Biochemist: The target is an MmcQ/YjbR family DNA-binding protein from Pseudomonadota: MKFAEVRRHAMALPEVTEEPHHQYSSFRVRGKIFVTVPPDKEHLHIFVDEPHREQALALYPEFLEKVMWGGKVVGVRASLPSASPSVIRTLVRQAWQYKAPKSLVAASDPGRPSGGGEG

The starting antibody Fv, numbered sequentially along its heavy (H:) and light (L:) chains, is: VH: QVQLVQSGAEVKKPGSSVKVSCKASGYTFNDHDMHWVRQAPGQGLEWMGIIDFEIPTWYYNQRFKGRVTITADESTSTAYMELSSLRSEDTAVYYCARGYDGRSWILYWGQGTLVTVSS VL: DIVMTQTPLSLSVTPGQPASISCRSSQSLVNDFGESYLHWYLQKPGQSPQLLIYKVSNRASGVPDRFSGSGSGTDFTLKISRVEAEDVGVYYCMQGLGTQYTFGQGTKLEIK

The two are predicted to dock like this:
């Protein structure tokens, strides 16, 4: 998968911006980072919730590895050259859902009533 | 108002360690990164490292060869810098300093902590 | 490491006169977004450093408009249009590209 494809998919999600974050590029939803991109543009760091990241790491060890913080797993690192595009698109959307405000996620679900508050 | 209040001056023997604390207030602690910078007497500024709460990670100045450890206690909004295997040339004022949303410039500085290393 | 070289290292200025400080980097400070990651700080006597200018030319909040920054690539300049007594201190440039941040050696500004 090429970085340009990742960028297109991430930027198509509601209220996503691409911004610098030290040496990395970052994709943010209302200021919260859900994906970062190292300078080589051949890897992604995807900050997806624990159930989804544990499942992905178990299923796709050939292109996913752990991102560690203080002895805990906080995300997944993907190798784009070997990555399945459908898996990456899924993980990026899941990370967006995890970091976005609940009201924004609810508004983006076509099966939910518009104007309904989420608690 | 943003405030960074550092622990008091310390006198240490060569070969020991020092841990400087930096209590942050006036903002959401995990929203911004924290730098550590030192200044030897009569000398310029030297960047030591950063803790980045957003992606999360940390980076160290390679010149310290693993002698620096930067940590934080999010429940008390306190950052820490520990310097091990102290030498006389580690005598300096140590600053904590808050960044801005993964940008590289530093907005707020602590008052500094003098660490004196002498036999 | 990116080496930051400041000139002059010491500067003595009559009040009301202009001052100019040069900062040169050993490599380009332009990021993938086309922004130059060059910042200026002032450390007044007995104080912590304070931000003056970020990304070459943007003044920090509360910084007087007599301070200006310019430059691109590897060559950068801080100018003070009219030096005042409160401007005394040491000026540092800092490169913020990557994760191995470095400061220049500092330029001490004194009043004649």
């Amino acid at each position: 998968m090429k970085f340009a494809e990742v960028r297109r998919h991430a930027m198509a999600l509601p209220e996503v911006t691409e911004e610098p974050h030290h040496q990395y590029s970052s994709f943010r939803v209302r200021g919260k980072i859900f994906v970062t991109v190292p300078p080589d543009k051949e890897h992604l760091h995807i900050f997806v919730d624990e159930p989804h990241r544990e499942q992905a790491l178990a299923l796709y060890p050939e292109f996913l590895e752990k991102v560690m913080w203080g002895g805990k797993v906080v995300g997944v690192r993907a190798s784009l050259p070997s990555a399945s595009p459908s898996v990456i698109r899924t993980l990026v959307r899941q990370a967006w859902q995890y970091k976005a405000p609940k009201s924004l996620v609810a508004a983006s679900d076509p099966g939910r009533p518009s104007g309904g508050g989420e608690g | 108002q943003v405030q960074l209040v550092q622990s008091g001056a310390e006198v240490k023997k060569p070969g020991s360690s020092v841990k400087v604390s930096c209590k942050a207030s006036g903002y959401t602690f995990n929203d911004h990164d924290m730098h550590w910078v030192r200044q030897a007497p009569g000398q310029g500024l030297e960047w030591m490292g950063i803790i980045d709460f957003e992606i999360p990670t940390w980076y160290y100045n390679q010149r310290f060869k693993g002698r620096v450890t930067i940590t934080a206690d999010e429940s008390t909004s306190t950052a820490y810098m520990e310097l091990s295997s102290l030498r006389s040339e580690d005598t300096a004022v140590y600053y904590c300093a808050r960044g801005y949303d993964g940008r590289s410039w530093i907005l707020y500085w602590g008052q500094g902590t003098l660490v004196t290393v002498s036999s | 490491d990116i080496v930051m070289t400041q000139t002059p290292l010491s500067l003595s200025v009559t009040p009301g006169q202009p001052a100019s400080i040069s900062c040169r980097s050993s490599q380009s400070l332009v990021n993938d977004f086309g922004e130059s990651y060059l910042h200026w700080y002032l450390q007044k006597p007995g104080q912590s450093p304070q931000l003056l200018i970020y990304k070459v030319s943007n003044r920090a909040s509360g910084v007087p408009d007599r301070f200006s920054g310019s430059g691109s690539g590897t060559d950068f300049t801080l100018k003070i249009s009219r030096v005042e007594a409160e401007d005394v201190g040491v000026y540092y440039c800092m490169q913020g590209l990557g994760t191995q941040y470095t400061f220049g050696q500092g330029t001490k500004l004194e009043i004649k």

Structural biologist: All structures and binding effects here are computed, not measured.

Biochemist: Would a mutant with H:p.Ser104Ile and L:p.Thr99Val lose grip on the target?

Structural biologist: Yes, its predicted grip loosens. In the parent sequence, H:Ser104 grazes target His22 and L:Thr99 rests against target Gln23. Both replacements trade a hydroxyl for hydrocarbon, which may suit these polar neighbours poorly, but the mutant cannot be placed reliably.

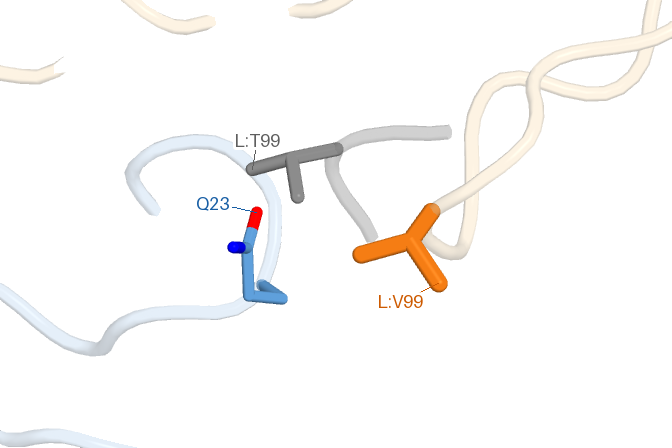
L:p.Thr99Val beside target Gln23, with the old side chain gray, the new one orange and the target blue. Each close-up shows one of several predicted models, with close polar atoms joined by dashes; the discussion ignores those that don't recur across predictions.

Biochemist: What do H:p.Ile55Val and H:p.Arg103Gly do to binding?

Structural biologist: They impair predicted binding. H:Ile55, in CDR-H2, nestles against target His21, Tyr24 and Thr36, while H:Arg103, in CDR-H3, leans on target Pro20. Valine is a carbon smaller and glycine has no side chain, so lost packing is plausible, though the new contacts are uncertain.

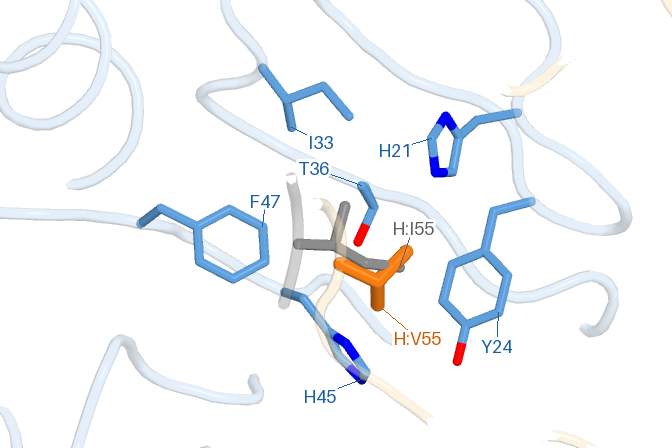
H:p.Ile55Val among target His21, Tyr24, Ile33 and Thr36.

Biochemist: Give me a call on L:p.Asp32Asn with L:p.Glu35Ser: keep, cut, or indifferent?

Structural biologist: Cut; computed binding worsens. In CDR-L1, L:Asp32 forms a salt bridge with target Lys41, and L:Glu35 skims target Pro20. Both negative charges go, probably costing attraction to the lysine, but there is no dependable pose to confirm that.

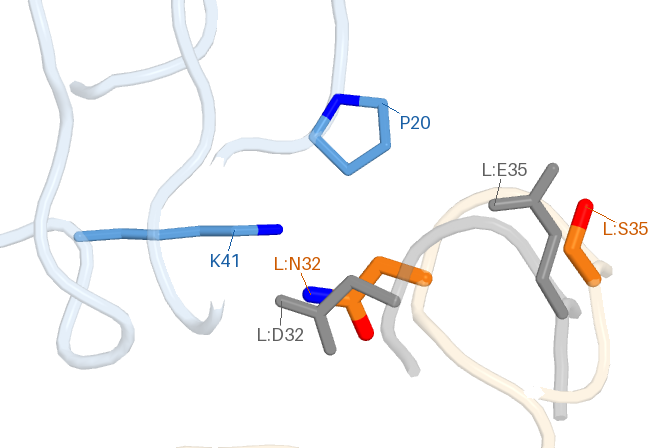
L:p.Asp32Asn and L:p.Glu35Ser with target Pro20 and Lys41.

Biochemist: Can H:p.Ile55Val with L:p.Tyr101Asp be regarded as beneficial?

Structural biologist: No, the pair is predicted to be detrimental. L:Tyr101, in CDR-L3, hydrogen-bonds to target His22, and aspartate may be too short to do so. H:Ile55 is trimmed again too, and with the mutant's placement unclear, either could be responsible.

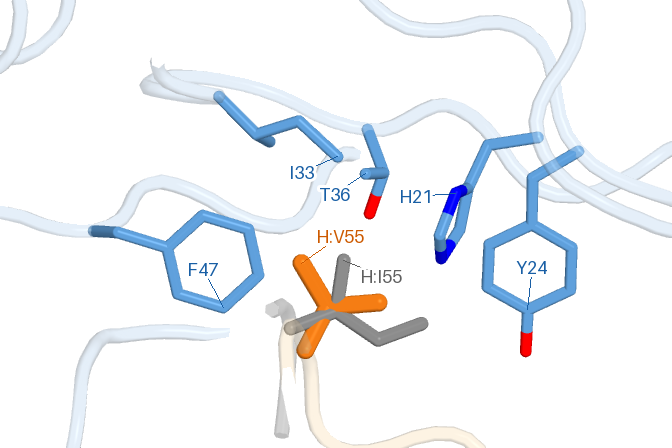
H:p.Ile55Val with target His21, Tyr24, Thr36 and Phe47.

Biochemist: Does a mutant with H:p.Asp52Tyr and L:p.Tyr101Leu bind more tightly than the parent sequence?

Structural biologist: No; modelled binding is far weaker. H:Asp52 sits against target His21 and hydrogen-bonds to it. A bulky tyrosine may not fit there, and a leucine side chain cannot reproduce the bond from L:Tyr101 to target His22. No trustworthy pose emerges, so disruption at both histidines is an inference.

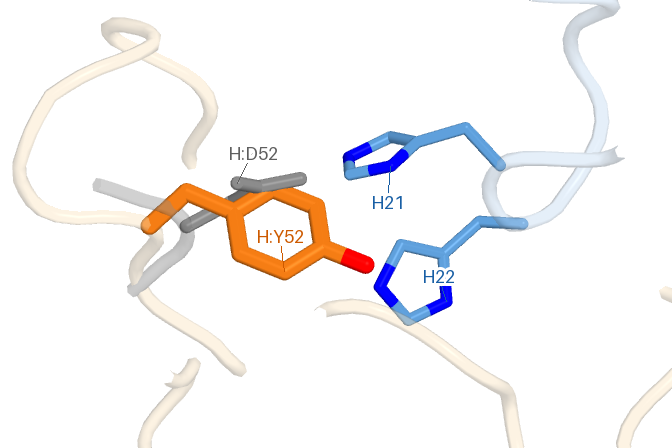
H:p.Asp52Tyr laid onto the parent's pose, beside target His21 and His22.

Biochemist: Do H:p.Gly102Glu and L:p.Asp32Lys make the association less stable?

Structural biologist: Yes, it is expected to be much less stable. H:Gly102 makes a backbone-to-backbone hydrogen bond with target His22, a close approach that glutamate could crowd. L:Lys32 would put a positive charge near target Lys41, where there was a salt bridge. Either could hurt, though the new geometry is unresolved.

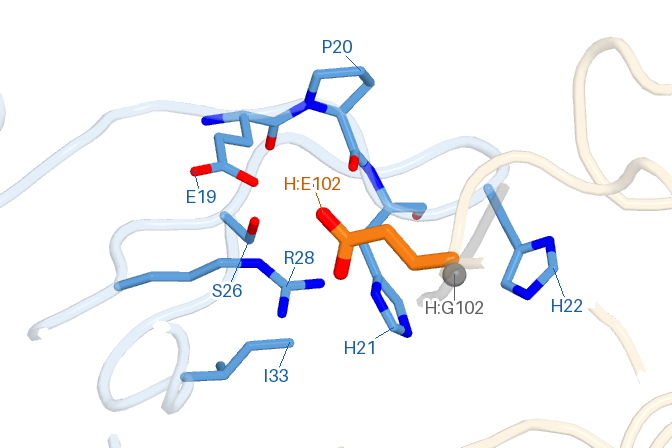
H:p.Gly102Glu laid onto the parent's pose, near target Pro20, His21, His22 and Arg28.

Biochemist: Would H:p.Ile51Asn with L:p.Thr99Val loosen the grip?

Structural biologist: Yes, the computed grip loosens. H:Ile51 lies against target Trp69, whose broad ring probably suits a hydrophobic partner better than asparagine. L:Thr99 also loses its hydroxyl beside target Gln23. The two effects cannot be separated, and the mutant's pose is doubtful.

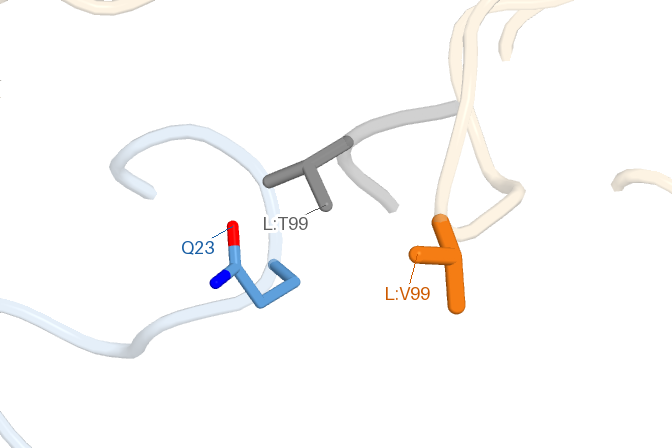
L:p.Thr99Val laid onto the parent's pose, beside target Gln23.

Biochemist: Explain what H:p.Ile55Phe and H:p.Gly102Tyr do to binding.

Structural biologist: They severely impair predicted binding. One ring goes where H:Ile55 already meets target His21, Tyr24 and Thr36, the other where the binder's backbone meets target His22. Overcrowding seems likely, although no reliable arrangement is available to show it.

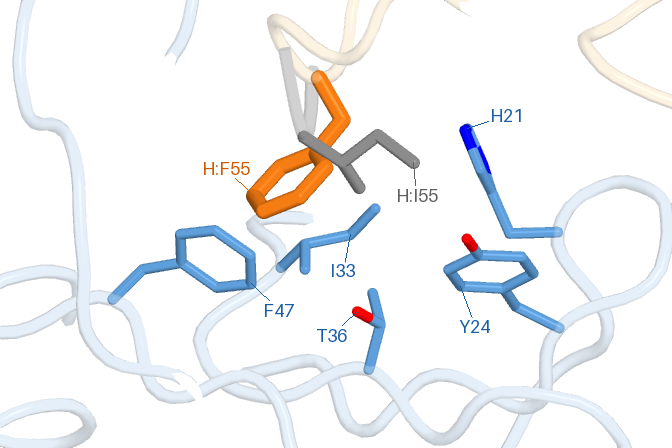
H:p.Ile55Phe among target His21, Tyr24, Ile33, Thr36 and Phe47.

Biochemist: And H:p.Ile50Tyr alone: keep, cut, or indifferent?

Structural biologist: Indifferent; modelled binding is about flat. H:Ile50 hardly reaches target His22, whereas the longer tyrosine settles against it. The added contact brings no evident benefit, so the parent sequence is still the starting one.

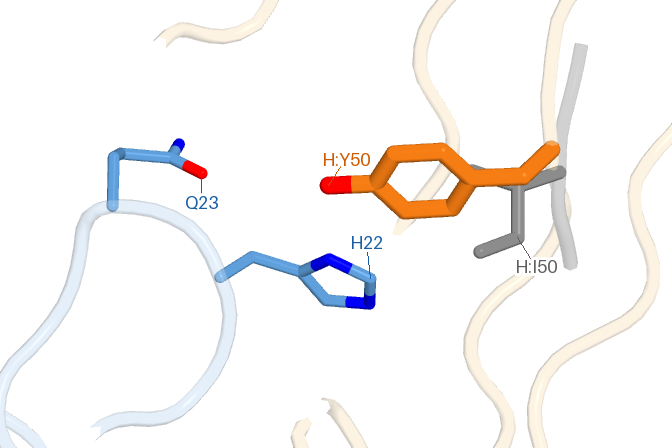
H:p.Ile50Tyr beside target His22 and Gln23.

Biochemist: Are H:p.Asp33Ser and H:p.Arg103Gly beneficial for engaging the target?

Structural biologist: No, they are predicted to be strongly detrimental. H:Asp33, in CDR-H1, hydrogen-bonds to target His22, and the shorter, uncharged serine may fail to substitute. Glycine also removes the arginine side chain near target Pro20. The resulting contacts are uncertain, and neither replacement can take sole blame.

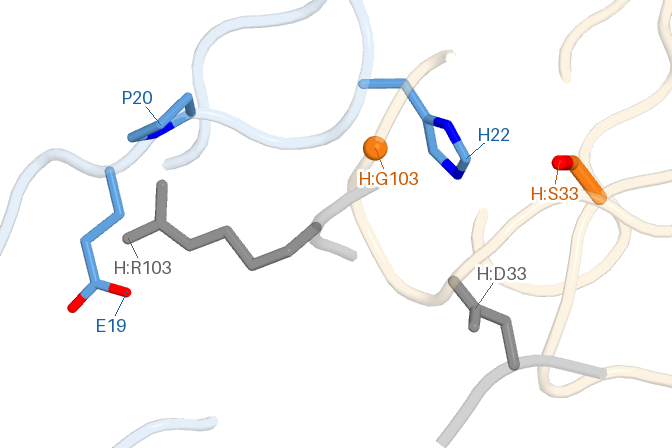
H:p.Arg103Gly and H:p.Asp33Ser with target Glu19, Pro20 and His22.

Biochemist: Does combining H:p.Ile50Tyr with H:p.Trp58Ile give tighter binding than the parent sequence?

Structural biologist: Yes, predicted binding is tighter, and this becomes the parent sequence. H:Tyr50 again meets target His22, and H:Ile58 keeps the tryptophan's contact with target Trp69, although H:Glu54 loses its salt bridge to target Arg28. Since the tyrosine alone changes little, the gain points to H:Ile58, by itself or in combination. Perhaps a smaller hydrophobic group fits that tryptophan better; the contacts don't settle it.

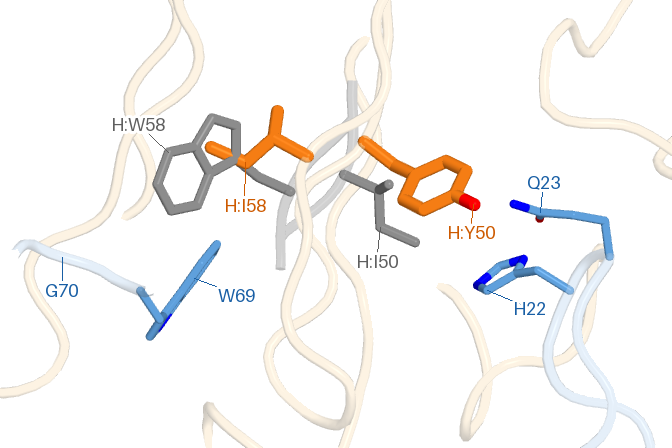
H:p.Trp58Ile and H:p.Ile50Tyr with target His22, Gln23, Trp69 and Gly70.

Biochemist: Do H:p.Pro56Phe and L:p.Thr99Ala destabilize the association?

Structural biologist: No, the modelled association becomes more stable, and both carry forward. H:Pro56 touches target Trp69 and Val74; phenylalanine keeps those and reaches target Phe47. L:Ala99 gives up the threonine's steady contact with target Gln23.

Nearby, H:Tyr50 gains a hydrogen bond to target Gln23, and H:Glu54 comes against target Ile33. H:Tyr59 loses hydrogen bonds to target Gln23 and Tyr24, and H:Arg103 leaves target Pro20. Fuller coverage of the hydrophobic patch may outweigh these losses, but neither replacement is tested alone.

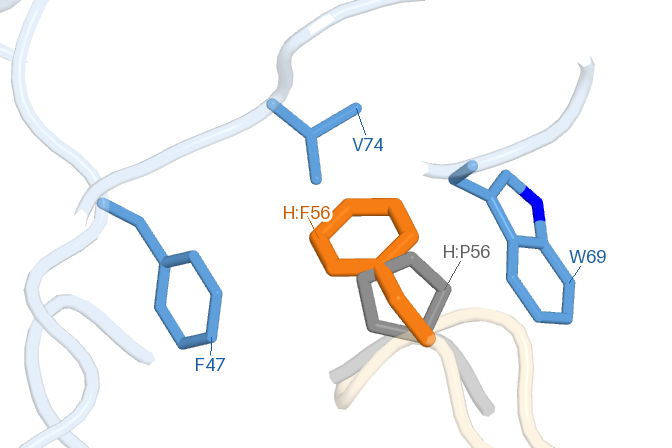
H:p.Pro56Phe with target Phe47, Trp69 and Val74.

Biochemist: Would a mutant with L:p.Phe33His and L:p.Glu35Val lose grip?

Structural biologist: No, its expected grip stays about the same, and neither is retained. L:Phe33 lies against target Glu18 and Pro20, while histidine only brushes the glutamate. L:Val35 loses the faint touch of L:Glu35 on target Pro20. This packing seems to contribute little.

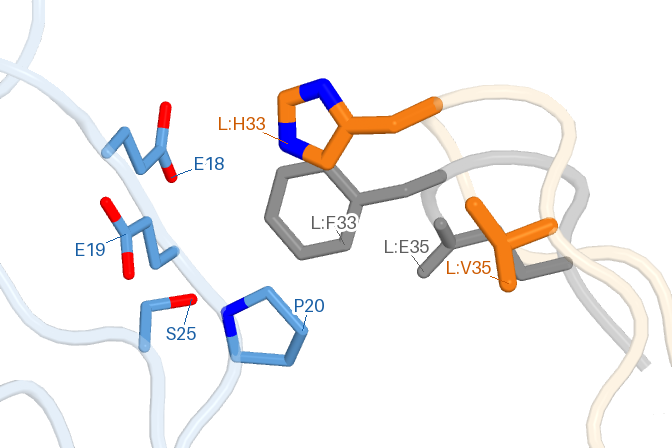
L:p.Phe33His and L:p.Glu35Val near target Glu18, Glu19, Pro20 and Ser25.

Biochemist: What does H:p.Gly102Ser do to binding?

Structural biologist: It greatly impairs computed binding, so glycine stays. Serine preserves the backbone bond to target His22, adds another hydrogen bond there and touches target His21, while H:Asp101 loses its salt bridge to target Arg28. Those contacts hardly explain so large a drop. Since the mutants with glutamate or tyrosine here also fare badly, the loop may need glycine's small size or backbone freedom.

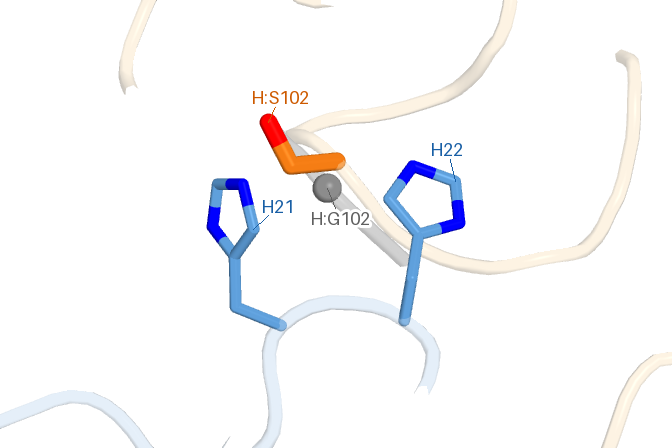
H:p.Gly102Ser beside target His21 and His22.

Biochemist: Your call on H:p.Asp101Ser: keep, cut, or indifferent?

Structural biologist: Keep; predicted binding improves. H:Asp101 has backbone hydrogen bonds with target His21 and Arg28, plus a salt bridge to that arginine. Serine merely grazes the histidine, and H:Arg103 also loses a salt bridge to target Glu19. The contacts don't explain the gain; possibly, taking the aspartate out of water costs more than its pairing repays.

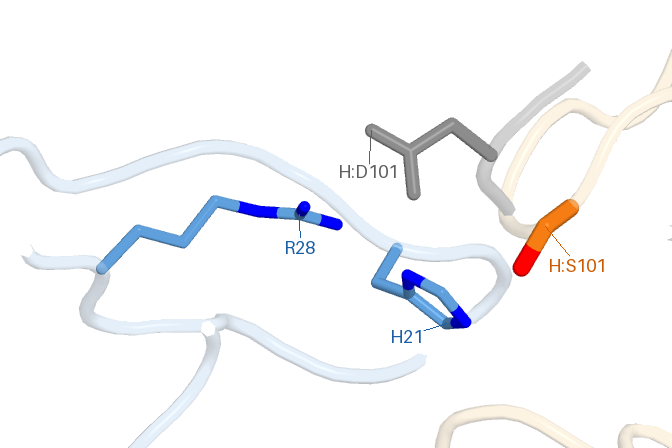
H:p.Asp101Ser beside target His21 and Arg28.

Biochemist: Which design ranks best overall?

Structural biologist: The one carrying H:p.Ile50Tyr, H:p.Pro56Phe, H:p.Trp58Ile, H:p.Asp101Ser and L:p.Thr99Ala, predicted to bind far better than the start: VH: QVQLVQSGAEVKKPGSSVKVSCKASGYTFNDHDMHWVRQAPGQGLEWMGYIDFEIFTIYYNQRFKGRVTITADESTSTAYMELSSLRSEDTAVYYCARGYSGRSWILYWGQGTLVTVSS VL: DIVMTQTPLSLSVTPGQPASISCRSSQSLVNDFGESYLHWYLQKPGQSPQLLIYKVSNRASGVPDRFSGSGSGTDFTLKISRVEAEDVGVYYCMQGLGAQYTFGQGTKLEIK

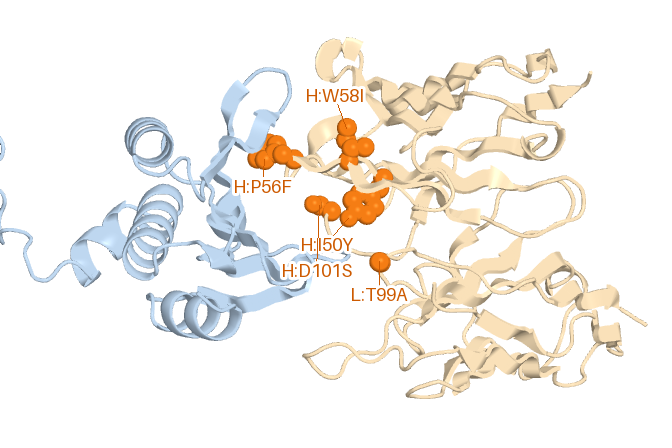
The final complex, with the target pale blue, the binder pale orange and side chains that differ from the start as orange spheres.

Biochemist: What does this target want from a binder?

Structural biologist: The predictions favor hydrogen-bonding partners around its adjacent histidines: H:Asp52 for target His21, and H:Asp33, L:Tyr101 and the H:Gly102 backbone for target His22. H:Tyr50 adds contact with target His22 and Gln23.

They also favor a hydrophobic CDR-H2 face. H:Ile51, H:Phe53, H:Phe56 and H:Ile58 gather around target Trp69, with H:Phe56 extending to target Phe47 and Val74, while medium-sized H:Ile55 fits against target His21, Tyr24 and Thr36. Charge depends on position: an acid seems preferable at L:Asp32, and H:Glu54 pairs with target Arg28 in the final model, yet neutral H:Ser101 outranks aspartate.

The clearest thing to avoid is a side chain at H:Gly102. With less certainty, because those replacements come in pairs, the predictions also discourage resizing H:Ile55, making H:Ile51 polar, reducing H:Arg103 to glycine, putting valine in place of L:Thr99, or removing the histidines' hydrogen-bonding side chains at H:Asp33, H:Asp52 and L:Tyr101.